# Minibinder mutations against a putative nucleotidyltransferase

The target was a putative nucleotidyltransferase from Bacillota.

Target sequence: MVNNLDERIVLRIREIGQLYPIERIVLFGSRARGDHRPTSDIDLAIFPLPGLNSRGHMISDLDELNTLLKIDTLIINRGVEPKIIDNILKEGVTLYERAGDKTP

Starting binder sequence: QPPLSELAEEYIQLFRDKAERLIERYFRRDGGSERDFREFEQKLEQAAENLRQRFEQQGNGRDQEGSVMEIYRRFIRAFRRERRRRRRRQ

A model of the two together, with the target as the first chain:
């Protein structure tokens, strides 16, 4: 429910989430907070599932989204500071979540 | 002609940056020749100049993002079509 992203872009992000072992994709940063400029990056946090080995292919698919905006990805792993993850979950907007989670 | 707005310049730069990444990927990963690289760079610069002239003629009040996206989509379709054609010759 971020008014600043084209609906077709969101749908493509969801398709990418289905194609790879990804649990969740969360929009964060200035666009999620609402203090972005029109040209601000799209910051995506990728919550992976076991088996996400083809990061290059996933990142390439994201970079080829039909937008001029830069896609900045952060893949969540054990090296990411917990405070960063907490901020993403607090302020982020979930764009994709794998079907095992019950959402309407 | 009035000078371009900061936002218009930002969109032109985003167009350049994204198109350049696609051209570089073709050159480095898909086996594109140096001649191919120079040709696509020339097409990129012409598209960017066309965008600049369009914004200068319109002023800066209308849907600048939509205008740039239209030009970008056309550039990408042409680029992808040409990439497929050249790969078949290999």
């Amino acid at each position: 429910m971020v008014n600043n992203l084209d609906e077709r872009i969101v749908l493509r992000i969801r398709e990418i989430g289905q194609l790879y072992p990804i649990e969740r994709i969360v929009l964060f940063g200035s666009r999620a907070r609402g203090d972005h400029r029109p040209t601000s990056d799209i910051d995506l946090a990728i919550f992976p599932l076991p088996g996400l080995n083809s990061r290059g292919h996933m990142i390439s698919d994201l970079d080829e989204l039909n937008t001029l905006l830069k896609i900045d990805t952060l893949i969540i792993n054990r090296g990411v500071e917990p405070k960063i993850i907490d901020n993403i979950l607090k302020e982020g907007v979930t764009l994709y979540e794998r079907a095992g989670d019950k959402t309407p | 002609q009035p000078p371009l707005s900061e936002l218009a310049e930002e969109y032109i730069q985003l167009f350049r940056d994204k198109a350049e990444r696609l051209i570089e990927r073709y050159f480095r990963r898909d086996g594109g020749s140096e001649r191919d690289f120079r040709e696509f760079e020339q097409k990129l610069e012409q598209a960017a100049e066309n965008l600049r002239q369009r914004f200068e003629q319109q002023g800066n009040g209308r849907d600048q993002e939509g205008s740039v996206m239209e030009i970008y989509r056309r550039f990408i379709r042409a680029f992808r079509r040409e990439r497929r054609r050249r790969r078949r010759r290999q």

All structures and effects described here were computed, and none came from a binding measurement.

## L14E

With L14E, predicted affinity was far lower than for the starting design, the initial reference. The binder's Leu14, on helix 1, had packed against target loop residues Thr39 and Leu68, and the variant yielded no reliable bound structure. Glutamate probably put a charge where it would have to shed water to lie against a nonpolar side chain. The mutation was dropped.

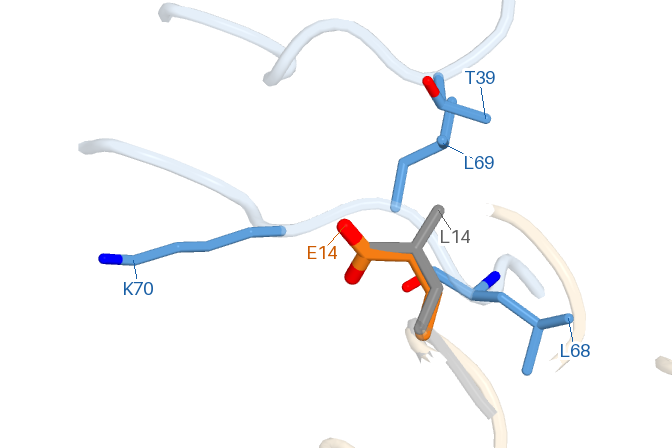
L14E near target Thr39, Leu68, Leu69 and Lys70, with the old side chain in gray, the new one in orange and target residues in blue. Each close-up shows one of several predicted models, with close polar atoms joined by dashes; the discussion ignores those that don't recur across predictions.

## Y11K, F15I and M69L

Together, Y11K, F15I and M69L were predicted to destabilize the complex severely and were discarded. In the reference, binder Tyr11 rested on target Thr39, Phe15 grazed target Leu68, and Met69 on helix 3 lay across target Asn66, Thr67 and Leu68. The variant could not be placed with confidence. Trading an aromatic ring for charged lysine was the sharpest chemical change, but its share of the loss was unknown.

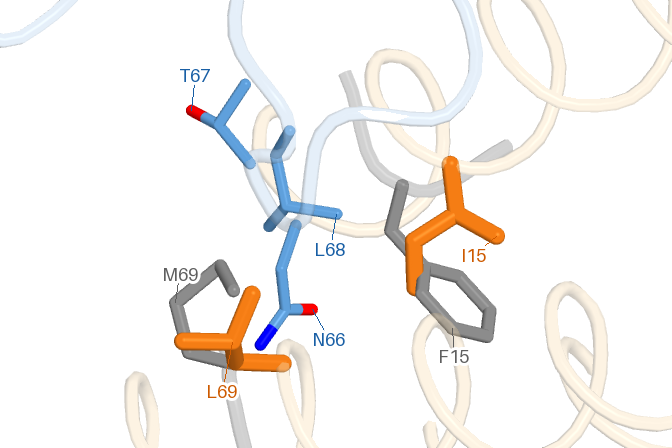
M69L and F15I beside target Asn66, Thr67 and Leu68.

## F15I

On its own, F15I was predicted to bind more weakly. Binder Ile15 actually packed against target Leu68, which phenylalanine had only brushed, so the contacts did not explain the result. Phe15 was retained.

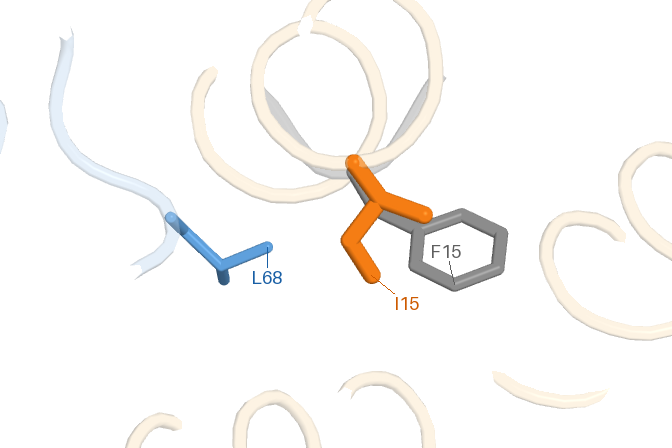
F15I next to target Leu68.

## L22I

L22I made the modelled interaction stronger. Leu22 on binder helix 1 had made no lasting contact with the target, whereas Ile22 packed against target Glu64. Isoleucine branches closer to the backbone, which may have let it meet the nonpolar stem of the glutamate. This variant became the reference.

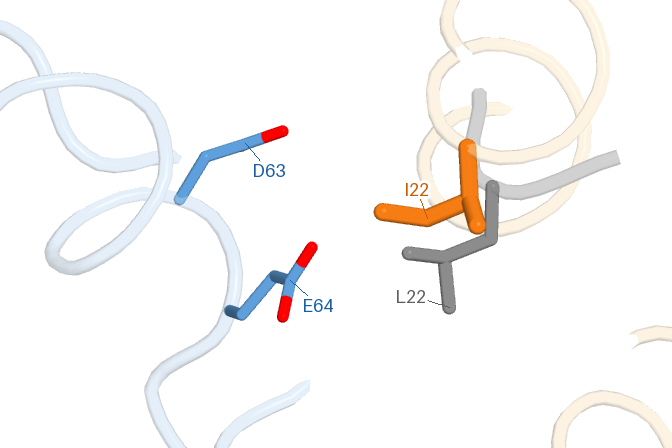
L22I with target Asp63 and Glu64.

## E6L, L14F, E65L and M69L

Combining E6L, L14F, E65L and M69L gave a much lower predicted affinity. Binder Glu6 had been at the fringe of target Arg37, and Glu65 at the fringe of target Thr67 and Leu68, while binder Leu14 and Met69 had supplied real packing. No dependable binding arrangement emerged. A rigid phenyl ring might have crowded the space at position 14, although no mutation could be singled out. None was kept.

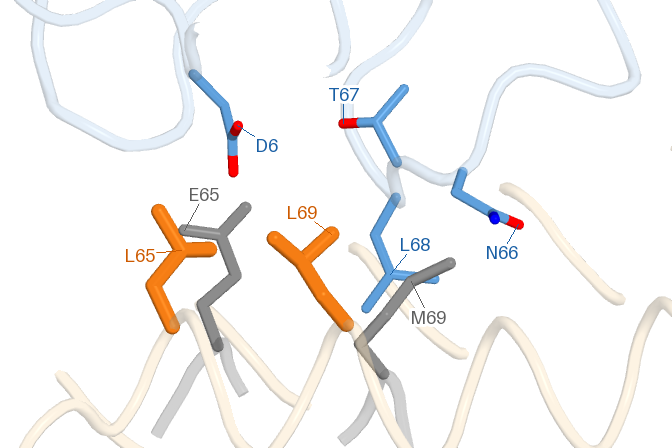
M69L and E65L with target Asp6, Asn66, Thr67 and Leu68.

## I76M

I76M left predicted affinity essentially unchanged. Neither isoleucine nor methionine at this position on binder helix 3 touched the target consistently, which fitted a neutral exchange of hydrophobic side chains. The reference kept Ile76.

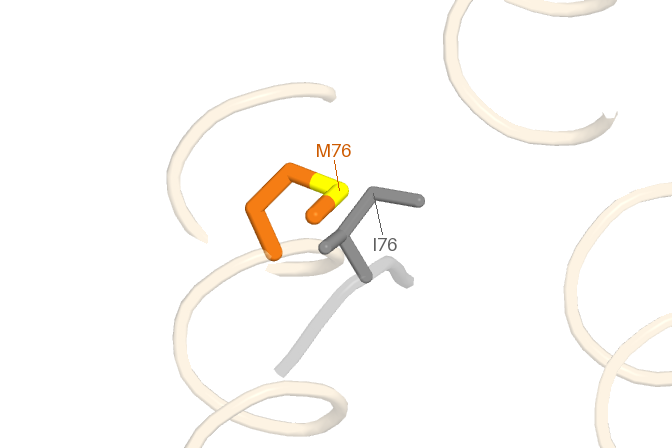
I76M, with no target residue close enough to be drawn.

## I22D, R29H, E65N and V68L

The variant with I22D, R29H, E65N and V68L was predicted to bind about as tightly as the reference. Binder Asn65 packed on target Thr67, hydrogen-bonded to it, and also bonded to the backbone of target Asn66 and Leu68, as suits an amide that can both donate and accept. Leucine at binder position 68 preserved valine's packing on target Leu68.

However, binder Asp22 lost the contact with target Glu64, and His29 lacked arginine's hydrogen bond to target Ser60. Binder Leu14 also left target Leu68, and Lys18 released the backbone of target Leu65 and Thr67. Gains and losses may have cancelled, and the set was not adopted.

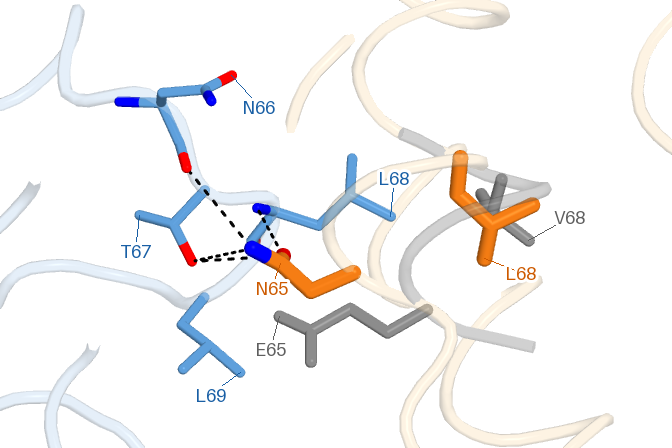
E65N and V68L alongside target Asn66, Thr67, Leu68 and Leu69.

## E65D

E65D was predicted to destabilize the complex. Glu65 on binder helix 3 had lightly touched target Thr67 and Leu68; the shorter aspartate made no steady contact, and binder Leu14 lost its packing on target Leu68. The Asn65 variant had lost that packing too, but with new hydrogen bonds that may have compensated. Aspartate, lacking the amide donor, offered none and was rejected.

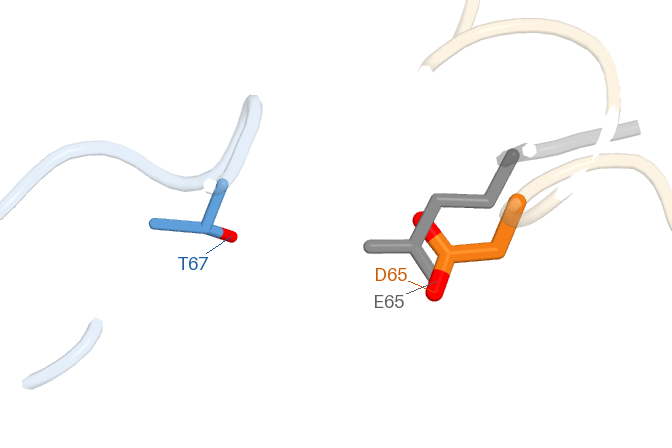
E65D near target Thr67.

## E10V, L14M, Y26F and R73Q

The modelled interaction got far weaker with E10V, L14M, Y26F and R73Q. Binder Glu10 had formed a salt bridge with target Arg37 and had both hydrogen-bonded to and packed on target Thr39; valine did none of this. Binder Met14 still reached target Leu68 but no longer Thr39.

Binder Phe26 gave up a faint contact with target Glu64, and Gln73 merely skimmed target Asn66, to which arginine had hydrogen-bonded. Binder Arg25 lost its salt bridge to target Glu64, although Arg21 gained packing on target Lys70. The loosened hold on Arg37 and Thr39 was a plausible cause, and the reference stood.

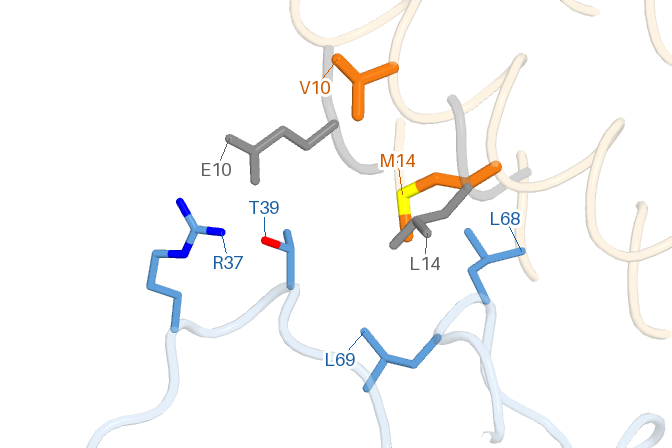
L14M and E10V with target Arg37, Thr39, Leu68 and Leu69.

## E10D, L14F and E65R

Predicted affinity fell sharply with E10D, L14F and E65R, and no trustworthy complex was obtained. Aspartate kept the charge of binder Glu10 but might have been too short to serve both Arg37 and Thr39 on the target. Phenylalanine again replaced the well-packed binder Leu14, while arginine reversed the charge at the binder's peripheral position 65. Their effects could not be separated, and all were dropped.

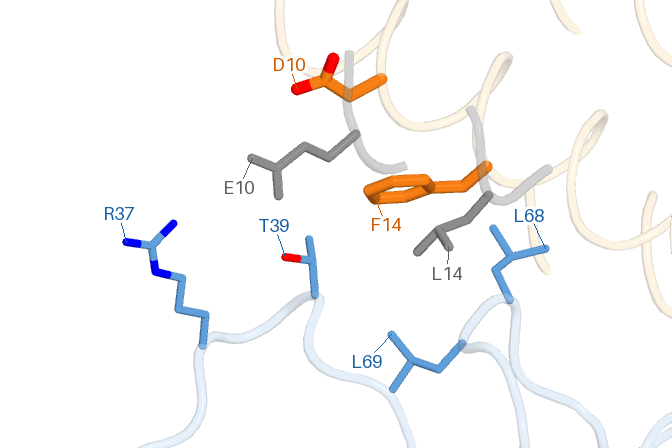
L14F and E10D near target Arg37, Thr39, Leu68 and Leu69.

## Y26R, M69L and R73Q

With Y26R, M69L and R73Q, the design was predicted to bind more tightly. Binder Leu69 packed on target Thr67 and Leu68, without methionine's reach to Asn66, and binder Gln73 maintained the hydrogen bond to target Asn66. Binder Arg26 had no persistent contact, where tyrosine had grazed target Glu64.

No new contact accounted for the gain, though extra positive charge near the target's acidic Asp63 and Glu64 might have helped. M69L and R73Q, seen earlier in poorly scoring sets, were evidently acceptable here. This variant became the reference.

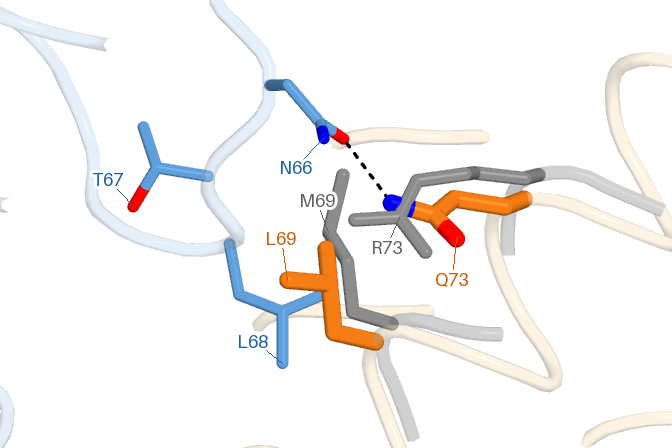
M69L and R73Q beside target Asn66, Thr67 and Leu68.

## E10V, R25M and E65Q

A large drop in predicted affinity followed E10V, R25M and E65Q. Binder Val10 still packed on target Thr39 but could supply neither the hydrogen bond nor the salt bridge to target Arg37. Binder Met25 only brushed target Ser60 and Asp63, where arginine had paired with Asp63 and Glu64. Like glutamate before it, binder Gln65 stayed marginal to target Leu68.

Binder Arg26 picked up a salt bridge to target Glu64, but binder Leu7, Tyr11 and Leu14 came away from target Pro38, Thr39 and Leu68, respectively. Removing charged anchors at both ends of this face of helix 1 probably unseated it. The set was discarded.

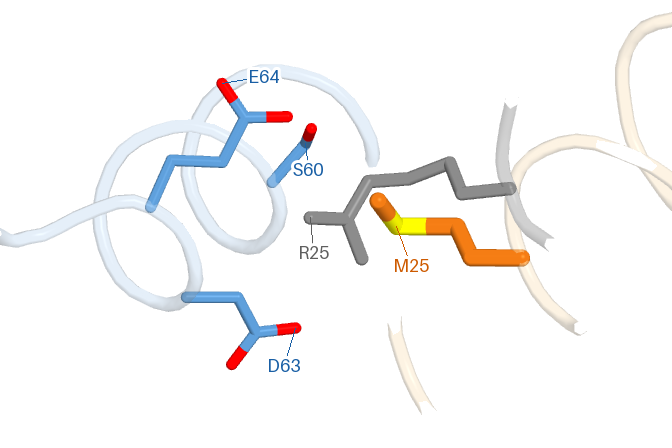
R25M with target Ser60, Asp63 and Glu64.

## E10S, F15K and Y72F

E10S, F15K and Y72F were predicted to destabilize the complex greatly, leaving no credible bound model. Serine lacked the length and charge that binder Glu10 had brought to target Arg37. Lysine put a charge at binder position 15, close to target Leu68, and phenylalanine removed the hydroxyl from binder Tyr72, which had packed on that leucine. The first two looked the more disruptive, but none was isolated or carried forward.

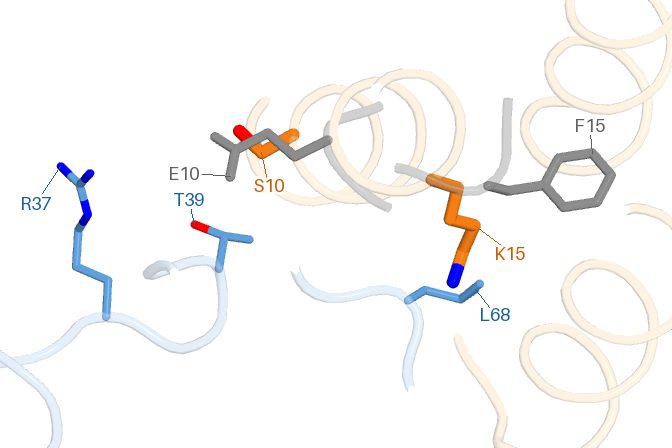
F15K and E10S near target Arg37, Thr39 and Leu68.

## L7T, Y11V, K18H and R21H

The variant carrying L7T, Y11V, K18H and R21H was predicted to bind far more weakly and was set aside. In the reference, binder Leu7 and Tyr11 packed on target Pro38 and Thr39. Binder Lys18 hydrogen-bonded to the backbone of target Asp63, Leu65 and Thr67, and Arg21 formed a salt bridge with target Asp63. The variant's position on the target was unresolved. Smaller side chains probably covered less surface, while histidines, short and mostly neutral, were unlikely to replace long cations.

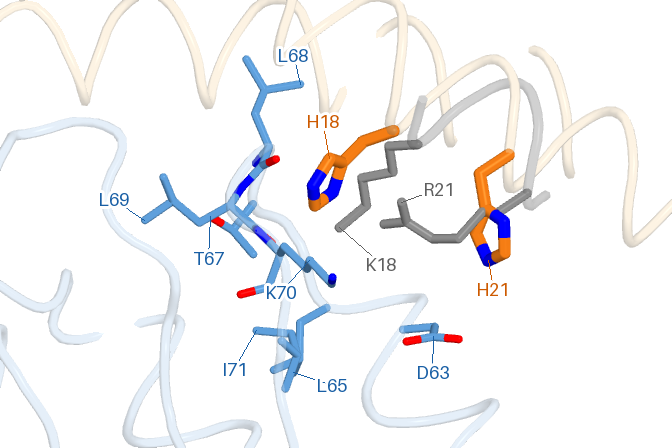
K18H and R21H with target Asp63, Leu65, Thr67, Leu68, Leu69, Lys70 and Ile71.

## E39R

The modelled interaction was about as strong with E39R as without it. Position 39 on binder helix 2 made no regular target contact with either side chain, which probably explained why a charge reversal mattered so little. Glu39 stayed.

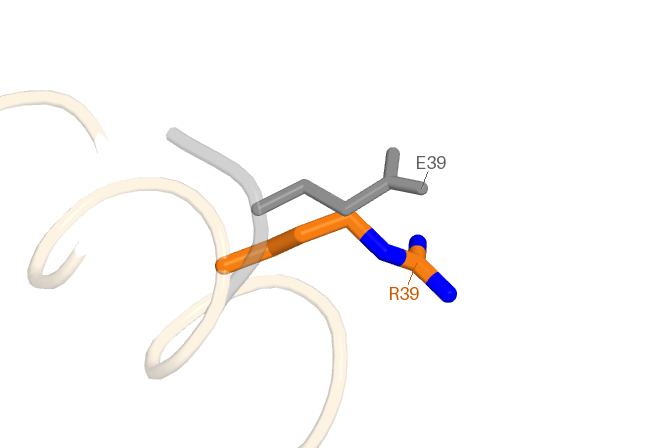
E39R, with no target residue within drawing range.

## L7P, R21Q, R25K and Q73N

L7P, R21Q, R25K and Q73N lowered predicted affinity substantially. Binder Pro7 no longer packed on target Pro38, Gln21 lost the salt bridge to target Asp63, and Lys25, despite its charge, held neither Asp63 nor Glu64. Binder Asn73 did keep the hydrogen bond to target Asn66.

Binder Lys18 also lost its bonds to the backbone of target Leu65 and Thr67, and Ile22 left target Glu64. Arginine's reach and broad guanidinium group may have been needed at this acidic patch, and proline may have distorted helix 1. The reference was unchanged.

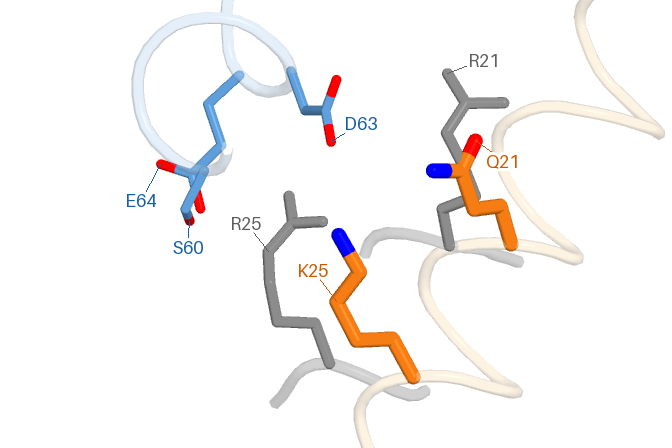
R25K and R21Q beside target Ser60, Asp63 and Glu64.

## A8G, I23T, F55L and I76M

Jointly, A8G, I23T, F55L and I76M were predicted to stabilize the complex. These positions, spread over the binder's three helices, had no steady target contact before or after. Elsewhere, binder Arg25 gained packing on target Asp63 and Arg26 formed a salt bridge with target Glu64, while Ile22 lost its contact with Glu64.

The effect was presumably indirect, perhaps a shift in how the helices sat together. I76M alone had been neutral in an earlier background, and no single mutation could be credited. All four were kept.

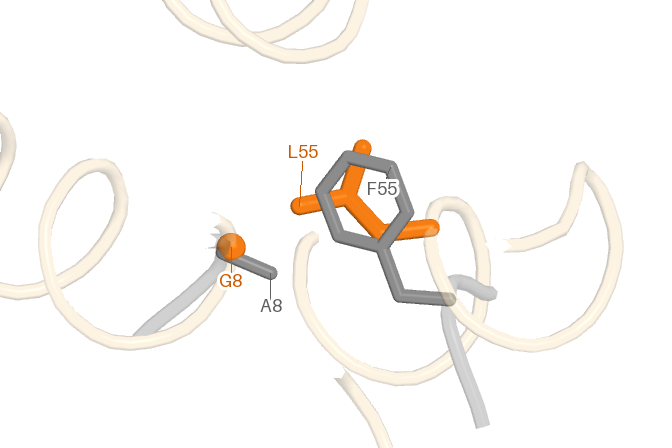
A8G and F55L, with no target residue near enough to be drawn.

## The resulting design

The last variant was the best overall, with a confidently modelled interface and a predicted affinity far higher than that of the starting design. It carried A8G, L22I, I23T, Y26R, F55L, M69L, R73Q and I76M.

Final binder sequence: QPPLSELGEEYIQLFRDKAERITERRFRRDGGSERDFREFEQKLEQAAENLRQRLEQQGNGRDQEGSVLEIYQRFMRAFRRERRRRRRRQ

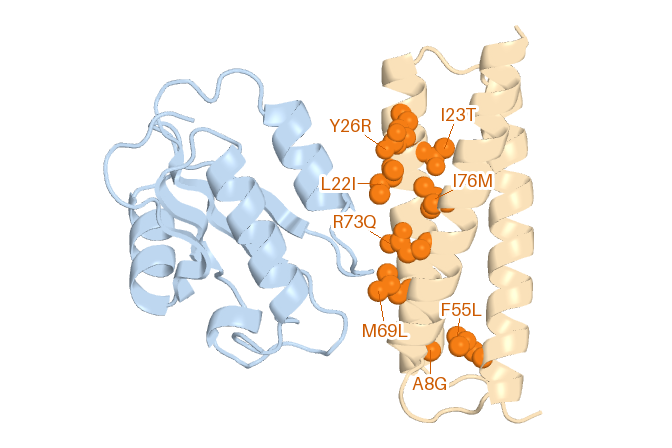
The whole final complex, with the target in pale blue, the binder in pale orange and side chains that differ from the start as orange spheres.

## What the predictions favored

The predictions favored nonpolar cover for target Leu68 and its neighbors, supplied by binder Leu14, Val68, Leu69 and Tyr72. At the target's Arg37–Thr39 loop, they favored a long acidic side chain at binder position 10, flanked by packing from Leu7 and Tyr11. Every variant that replaced binder Glu10 or Leu14 was predicted to bind far more weakly, although only L14E was tested alone.

Around target Asp63 and Glu64, the models preferred long, positive side chains: binder Arg21, Arg25 and Arg26 for salt bridges, and Lys18 for the nearby target backbone. Target Asn66 accepted a hydrogen-bonding partner at binder position 73, finally glutamine. Isoleucine improved on leucine at binder position 22, though its contact did not last.

The changes to avoid were a negative charge at binder position 14, isoleucine at 15, aspartate at 65 and, on the evidence of combined mutations, shortening or neutralizing the charged anchors of helix 1. The predicted gains came from changes around those anchors and away from the interface, with the anchors themselves left in place.